# A nanobody against the helix and strand edge of an OmpA family protein

An arginine stands out at this site. It lies in a loop just before a β-strand, beside a long helix, and the starting nanobody both rests against it and hydrogen-bonds to its backbone. It belongs to the target, an OmpA family protein from Trabulsiella odontotermitis, of which the sequence here may be a single domain.

Target: NVSEIQLIGFTDAIGSRDANLRLSEARADTVRSLLIAQGIKPEMINNTMGQGVAQTAEGCGTRASQQDAGCNANSRRVDILVRGN

Starting nanobody: QVQLQESGGGLVQAGGSLRLSCAASGQTSRLKIMGWFRQAPGKEREFVALINLKSGRTYYADSVQGRFTISRDNAETTVYLQMNSLKPEDTAVYYCAAEAATPGVSYSFTPYWGQGTQVTVSS

Predicted structure:
Amino acid sequence: NVSEIQLIGFTDAIGSRDANLRLSEARADTVRSLLIAQGIKPEMINNTMGQGVAQTAEGCGTRASQQDAGCNANSRRVDILVRGN
Amino acid sequence: QVQLQESGGGLVQAGGSLRLSCAASGQTSRLKIMGWFRQAPGKEREFVALINLKSGRTYYADSVQGRFTISRDNAETTVYLQMNSLKPEDTAVYYCAAEAATPGVSYSFTPYWGQGTQVTVSS
Repeated sequence: NVSEIQLIGFTDAIGSRDANLRLSEARADTVRSLLIAQGIKPEMINNTMGQGVAQTAEGCGTRASQQDAGCNANSRRVDILVRGN
Repeated sequence: QVQLQESGGGLVQAGGSLRLSCAASGQTSRLKIMGWFRQAPGKEREFVALINLKSGRTYYADSVQGRFTISRDNAETTVYLQMNSLKPEDTAVYYCAAEAATPGVSYSFTPYWGQGTQVTVSS
């Protein structure tokens, strides 16, 4: 059974560090809202946070014009970490 | 596909106020986050404010906290930035930004950007 859920947001490398931290936080909050709307009890979500630039964005281009390729797209995400009892 | 159109920029004296608007059009049903970034000449783009469209939760850069307010309309397709107590340091091109849930990919996001509107704060 699922007992704890953690939501961790990430960004690609485009933009400043502070911008990416705040954007990653907002992404995690969006997913939190989606899970609650789907019936997950809020108390099961014990952490909702942003970590800014994902490791998967290292080495991707930082120019917005170019790297819509999977490299940057994979970094614009929220990871859902689940723990059971 | 989402298009963002900013308006409301201009020239204002220090201490004054300005209100920016950003209207989203196109396939807006997947929009989740909207907000504002700015870029002054020779500097990297910096975060100003974001709002989660459904929850209404807001985020602000430290440099604008208490002076700027982001809000949204009831249809959740237009956001506003009320800028009070403006300083010359707020001079920049202000860009509307939005993020939509990526179709077919759970918990992933596609960014959209407007063309920018100039805000100039004179002393």

Every structure and every change in binding described here comes from a model's prediction of the interface, not from an experiment. Numbering runs sequentially along each chain and follows no antibody scheme. Each round mutates the reference, the best nanobody so far, and is compared with it.

## CDR3 along the strand edge

Round 1 makes p.Tyr107Arg/p.Ser108Arg/p.Phe109Leu in CDR3. Tyr107 lies against the target's Val31 and Ile80 and pairs its backbone with Val78. Ser108 and Phe109 hydrogen-bond to the backbone of the target's Arg76, and Phe109 also covers Arg27, Thr30 and Val31. The combination is predicted to be very harmful and is dropped. The model cannot place this variant with confidence. Losing aromatic rings and adding positive charge near target arginines could both matter, but their effects cannot be separated.

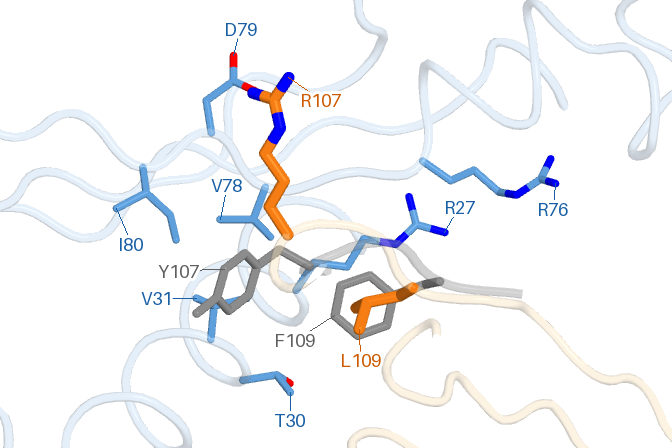
The p.Tyr107Arg and p.Phe109Leu mutations near the target's Arg27, Val31, Arg76 and Ile80, with old side chains gray, new ones orange and target residues blue. Throughout, dashed lines are the polar contacts of just the one model drawn; the discussion ignores those that don't recur across predictions.

In round 2, p.Pro111Ala replaces a CDR3 proline that rests on the target's Arg76. This is predicted to strengthen binding greatly, and the variant becomes the reference. Ala111 has no lasting contact of its own, but elsewhere Lys32 reaches the target's Leu34, and Asn52 and Lys54 reach Ser33, while a few other contacts lapse. A more flexible loop may let the nanobody settle differently on the helix.

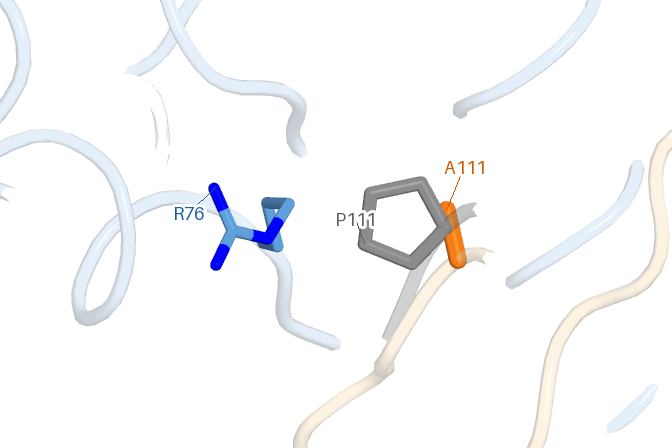
The p.Pro111Ala mutation beside the target's Arg76.

## The helix face and the middle of CDR3

Round 3 tries p.Lys32Arg in CDR1, where the lysine leans on the target's Thr30 and Leu34. The swap is predicted to be harmless but brings no gain, so the reference stands. Arginine touches the same residues, probably because both side chains offer a similar hydrocarbon stem.

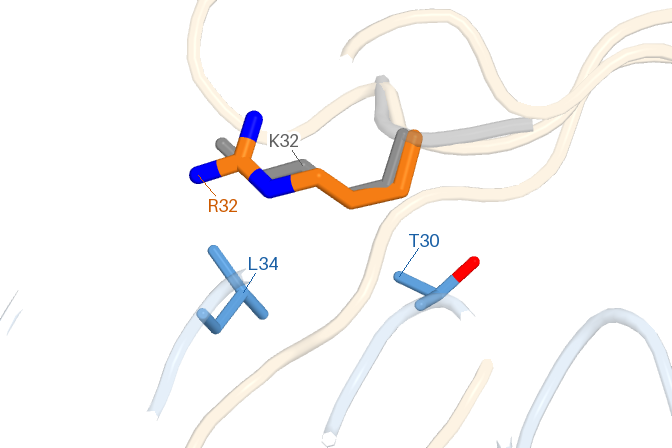
The p.Lys32Arg mutation with the target's Thr30 and Leu34.

Lys54 in CDR2 lies against the target's Ser33, and round 4 reverses its charge with p.Lys54Asp. Predicted binding hardly moves, and lysine stays. The shorter aspartate only grazes Ser33 and Leu34, suggesting that neither the lysine's charge nor its contact contributes much.

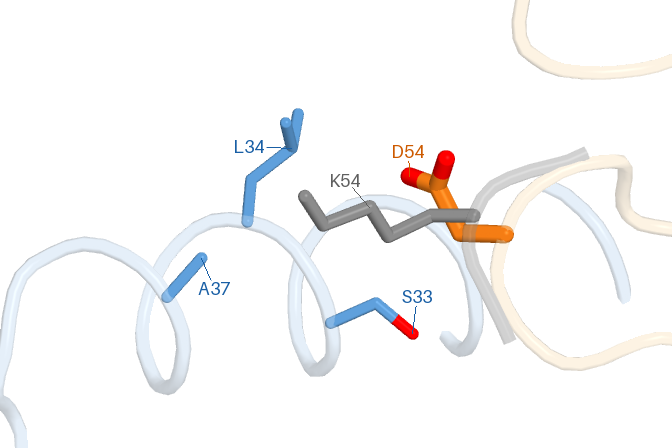
The p.Lys54Asp mutation near the target's Ser33, Leu34 and Ala37.

Round 5 introduces p.Ser108Asp at a serine that now only brushes the target's Arg76 and Arg77. It is predicted to weaken binding sharply and is discarded. Aspartate remains just as marginal, forming no salt bridge with either arginine, while Ile33, Asn52 and Lys54 lose contacts with the target's helix. The local contacts do not explain so large a loss, and a nearby opposite charge is evidently no guarantee of benefit.

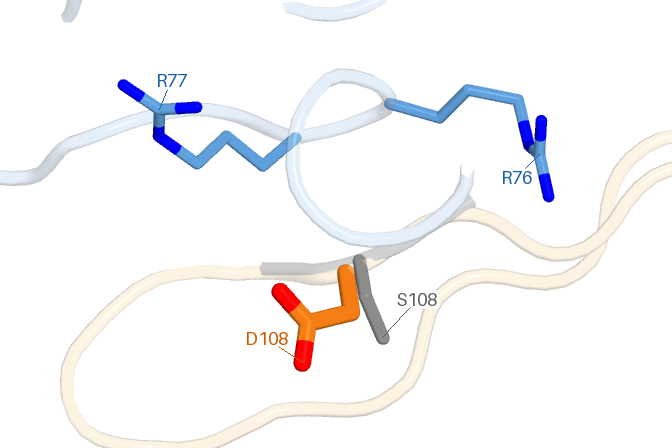
The p.Ser108Asp mutation beside the target's Arg76 and Arg77.

In round 6, p.Asn52Ala removes a CDR2 amide that hydrogen-bonds to the target's Asp29 and Ser33. The mutation is predicted to be helpful and enters the reference. Alanine makes only glancing contact with the helix, but Ser55 now hydrogen-bonds to Asp29, while Tyr59 gives up its own bond to Asp29 and lies against the target's Arg22. The smaller residue may let its neighbours find a better arrangement.

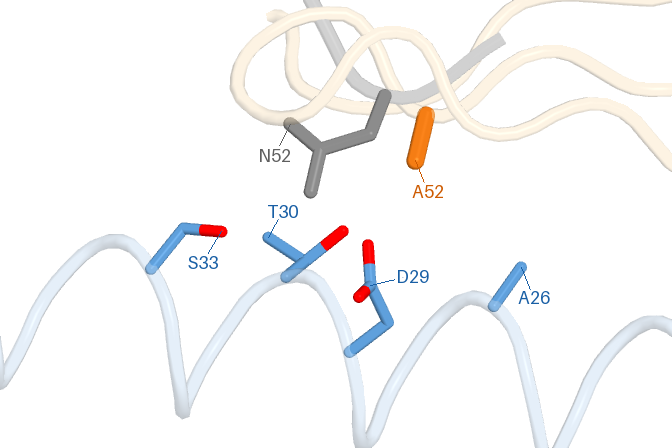
The p.Asn52Ala mutation facing the target's Ala26, Asp29, Thr30 and Ser33.

Round 7 makes p.Ser108Ile, again at the serine skimming the target's Arg76 and Arg77. This is predicted to be harmless, with no advantage, and is not kept. Isoleucine extends toward the target's Ala73 and Asn74 but touches everything lightly. The position seems to have room for an uncharged, branched side chain without rewarding it.

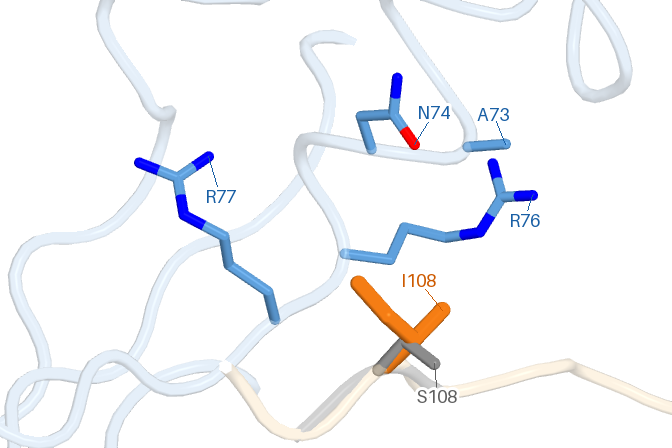
The p.Ser108Ile mutation near the target's Ala73, Asn74, Arg76 and Arg77.

Round 8 applies p.Ser55Phe to the CDR2 serine bonded to the target's Asp29. Binding is predicted to weaken, so serine is retained. The ring rests on the target's Ser33 instead, and Tyr59 leaves Arg22 to bond with Asp29 again. Phenylalanine has no hydroxyl to offer the carboxylate, and its new packing apparently cannot compensate.

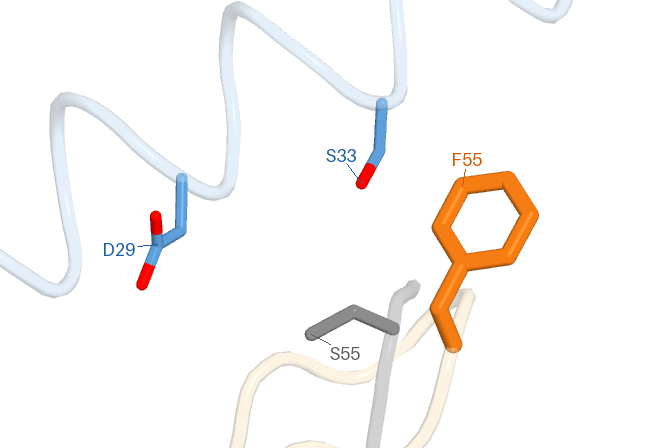
The p.Ser55Phe mutation with the target's Asp29 and Ser33.

## Where helix and strand meet

Round 9 combines p.Lys32Glu/p.Ser108Ile/p.Ala111Pro. Beforehand, Lys32 lies on the target's Thr30 and Leu34, Ser108 brushes Arg76 and Arg77, and Ala111 has no stable partner. Together the mutations are predicted to strengthen binding, and all three pass into the reference. Glu32 keeps the lysine's contacts, Ile108 stays peripheral, and Pro111 returns to Arg76. Phe109 gains contact with Thr30 and Arg76, including a hydrogen bond from its backbone, so CDR3 may be better seated. No single mutation can take the credit: isoleucine alone changed little, and removing this proline was favorable in an earlier background.

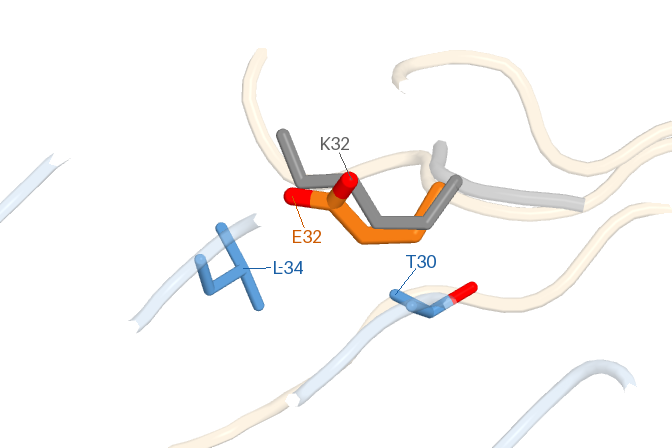
The p.Lys32Glu mutation against the target's Thr30 and Leu34.

Round 10 brings p.Glu32Trp/p.Tyr107Trp/p.Phe109Gln. Glu32 touches the target's Thr30 and Leu34, Tyr107 covers Val31, Leu34 and Ile80, and Phe109 spans from Arg27, Thr30 and Val31 to Arg76 and Val78. The set is predicted to be strongly harmful and is rejected. Both tryptophans preserve the old contacts, with Trp32 adding Val31. Gln109 keeps its backbone pairing with Arg76 but loses Thr30, Val31 and Val78. A polar amide in place of the ring is a plausible cause, although the tryptophans may share the blame.

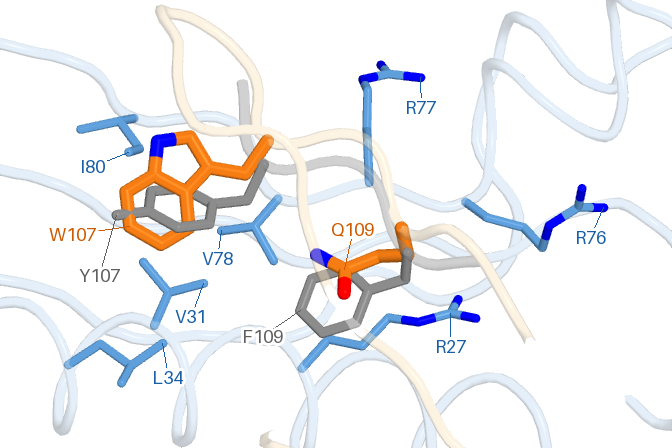
The p.Tyr107Trp and p.Phe109Gln mutations among the target's Arg27, Val31, Leu34, Arg76, Val78 and Ile80.

In round 11, p.Lys54Leu alters the lysine now lying on the target's Ser33 and Leu34. The prediction is that it is harmless and no more, so the reference is unchanged. Leucine makes the same contacts. Taken with the aspartate result, this suggests a position at the rim that cares little about charge or hydrophobicity.

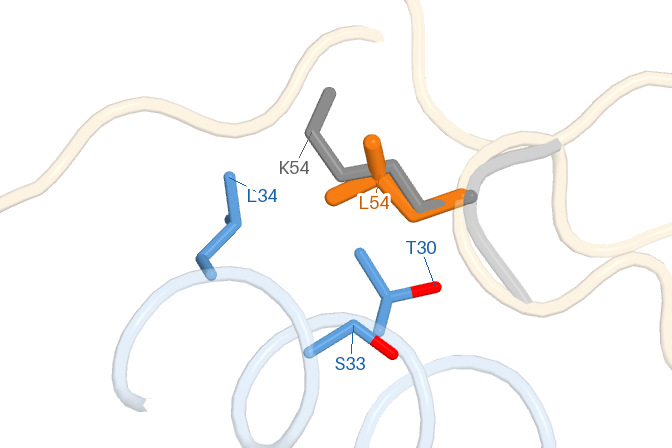
The p.Lys54Leu mutation near the target's Thr30, Ser33 and Leu34.

Round 12 tests p.Phe109Leu by itself, replacing the ring that bridges the target's helix at Arg27, Thr30 and Val31 and its strand edge at Arg76 and Val78. A large weakening of binding is predicted, and phenylalanine stays. Like glutamine, leucine keeps the backbone pairing and touches Arg27, Arg76 and Arg77, yet misses Thr30, Val31 and Val78. Hydrophobicity alone thus appears insufficient: the groove probably needs the reach and flat shape of the ring. This mutation could also account for much of round 1.

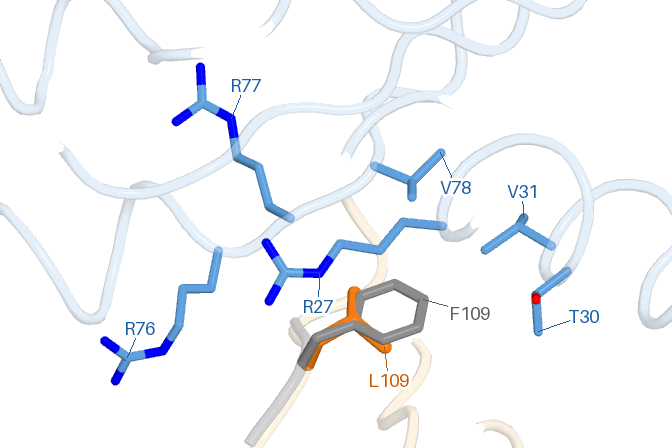
The p.Phe109Leu mutation among the target's Arg27, Thr30, Val31, Arg76, Arg77 and Val78.

Ser106 in CDR3 touches the target's Arg77 and hydrogen-bonds to Asp79, and round 13 changes it with p.Ser106Arg. This is predicted to leave binding about the same and is not adopted. The arginine forms a salt bridge with Asp79 but also sits close to the positive Arg77, so attraction and repulsion may cancel.

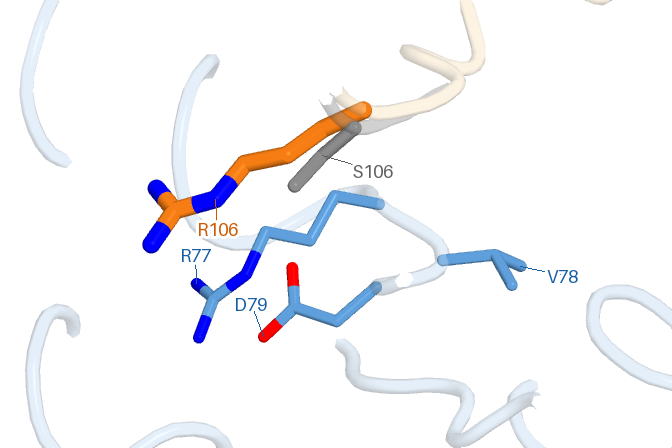
The p.Ser106Arg mutation beside the target's Arg77, Val78 and Asp79.

## CDR2 against the helix

Round 14 makes p.Arg57Lys. This arginine forms a salt bridge with the target's Asp29 in the starting design but only grazes it in the reference. The exchange is predicted to be harmless, without benefit, and arginine remains. Lysine is similarly loose, which suggests that the shape of this positive side chain matters little.

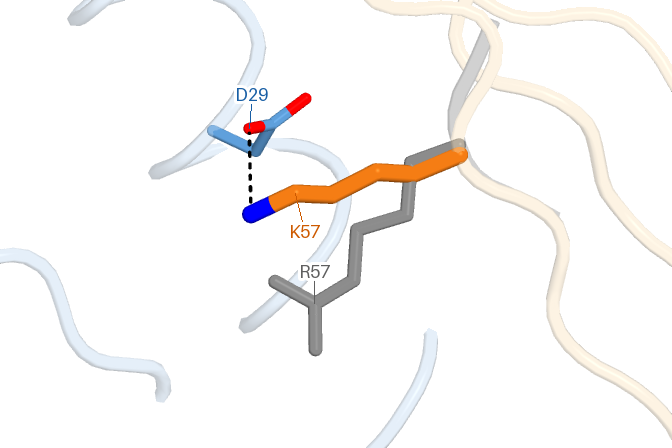
The p.Arg57Lys mutation near the target's Asp29.

With p.Ser55Val, round 15 returns to the serine that hydrogen-bonds to the target's Asp29. It is predicted to be harmful and is set aside. Valine only brushes Ser33. Arg57 and Tyr59 engage Asp29 instead, and Tyr59 loses the target's Arg22 and Glu25. Since small and large nonpolar replacements both do worse, the missing hydroxyl is a likelier cause than bulk alone.

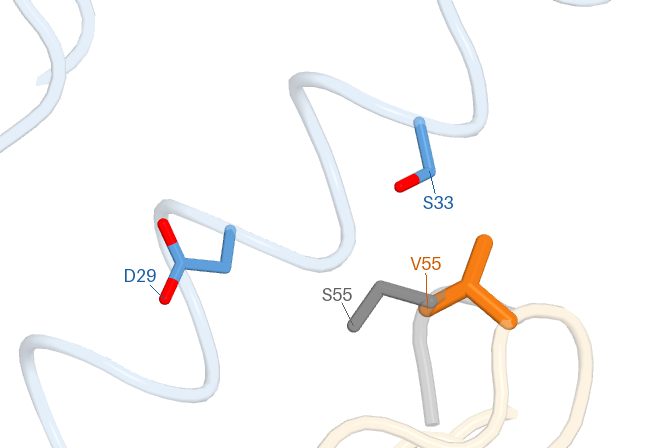
The p.Ser55Val mutation with the target's Asp29 and Ser33.

Round 16 introduces p.Leu50Trp, where the CDR2 leucine sits against the target's Leu23. The mutation is predicted to weaken binding severely, and leucine is kept. Tryptophan touches Leu23 and adds Ala26, but Lys54 loses the target's Ser33 and Leu34, and Tyr59 loses Arg22. The large ring may prop CDR2 away from the helix.

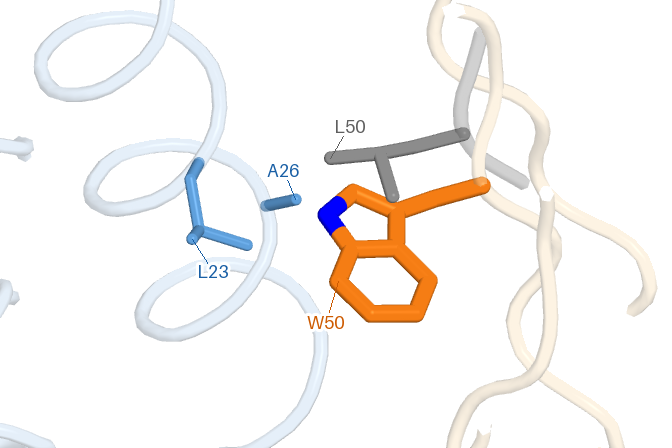
The p.Leu50Trp mutation against the target's Leu23 and Ala26.

## What the target wants

The best design is the reference from round 9, which differs from the start by p.Lys32Glu/p.Asn52Ala/p.Ser108Ile. It is predicted to bind far more strongly than the starting nanobody, and its interface is modelled with confidence.

Final nanobody: QVQLQESGGGLVQAGGSLRLSCAASGQTSRLEIMGWFRQAPGKEREFVALIALKSGRTYYADSVQGRFTISRDNAETTVYLQMNSLKPEDTAVYYCAAEAATPGVSYIFTPYWGQGTQVTVSS

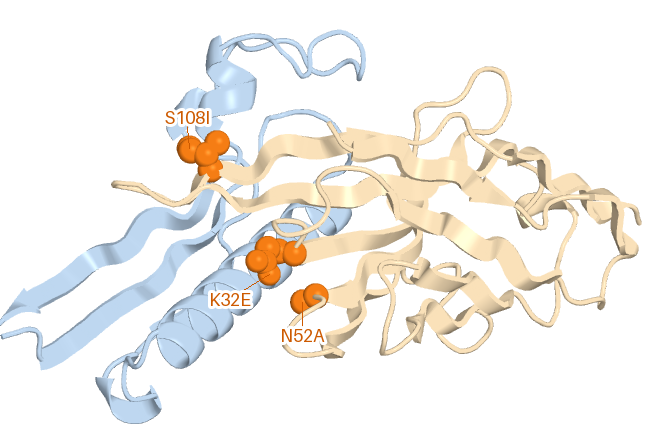
The whole final complex, with the target pale blue, the nanobody pale orange and the side chains that differ from the start as orange spheres.

The predictions favor a CDR3 that pairs its backbone with the target's Arg76 and Val78 and sets Phe109 into the groove between helix and strand. Tyr107 covers the neighbouring hydrophobic patch of Val31, Leu34 and Ile80, though it is never mutated alone. Along the helix, they favor a small Ala52, a hydroxyl at position 55 for the target's Asp29, and a moderate-sized Leu50 against Leu23. Salt bridges from the nanobody's Glu99 to Arg27 and Asp62 to Arg22 also appear in the model but go untested.

Nanobody positions 32, 54, 57 and 106 tolerate the single substitutions tried, and the preference at 111 may depend on its surroundings. The predictions advise against trading the ring at 109 for a smaller side chain, placing tryptophan at 50 or aspartate at 108, and making position 55 nonpolar.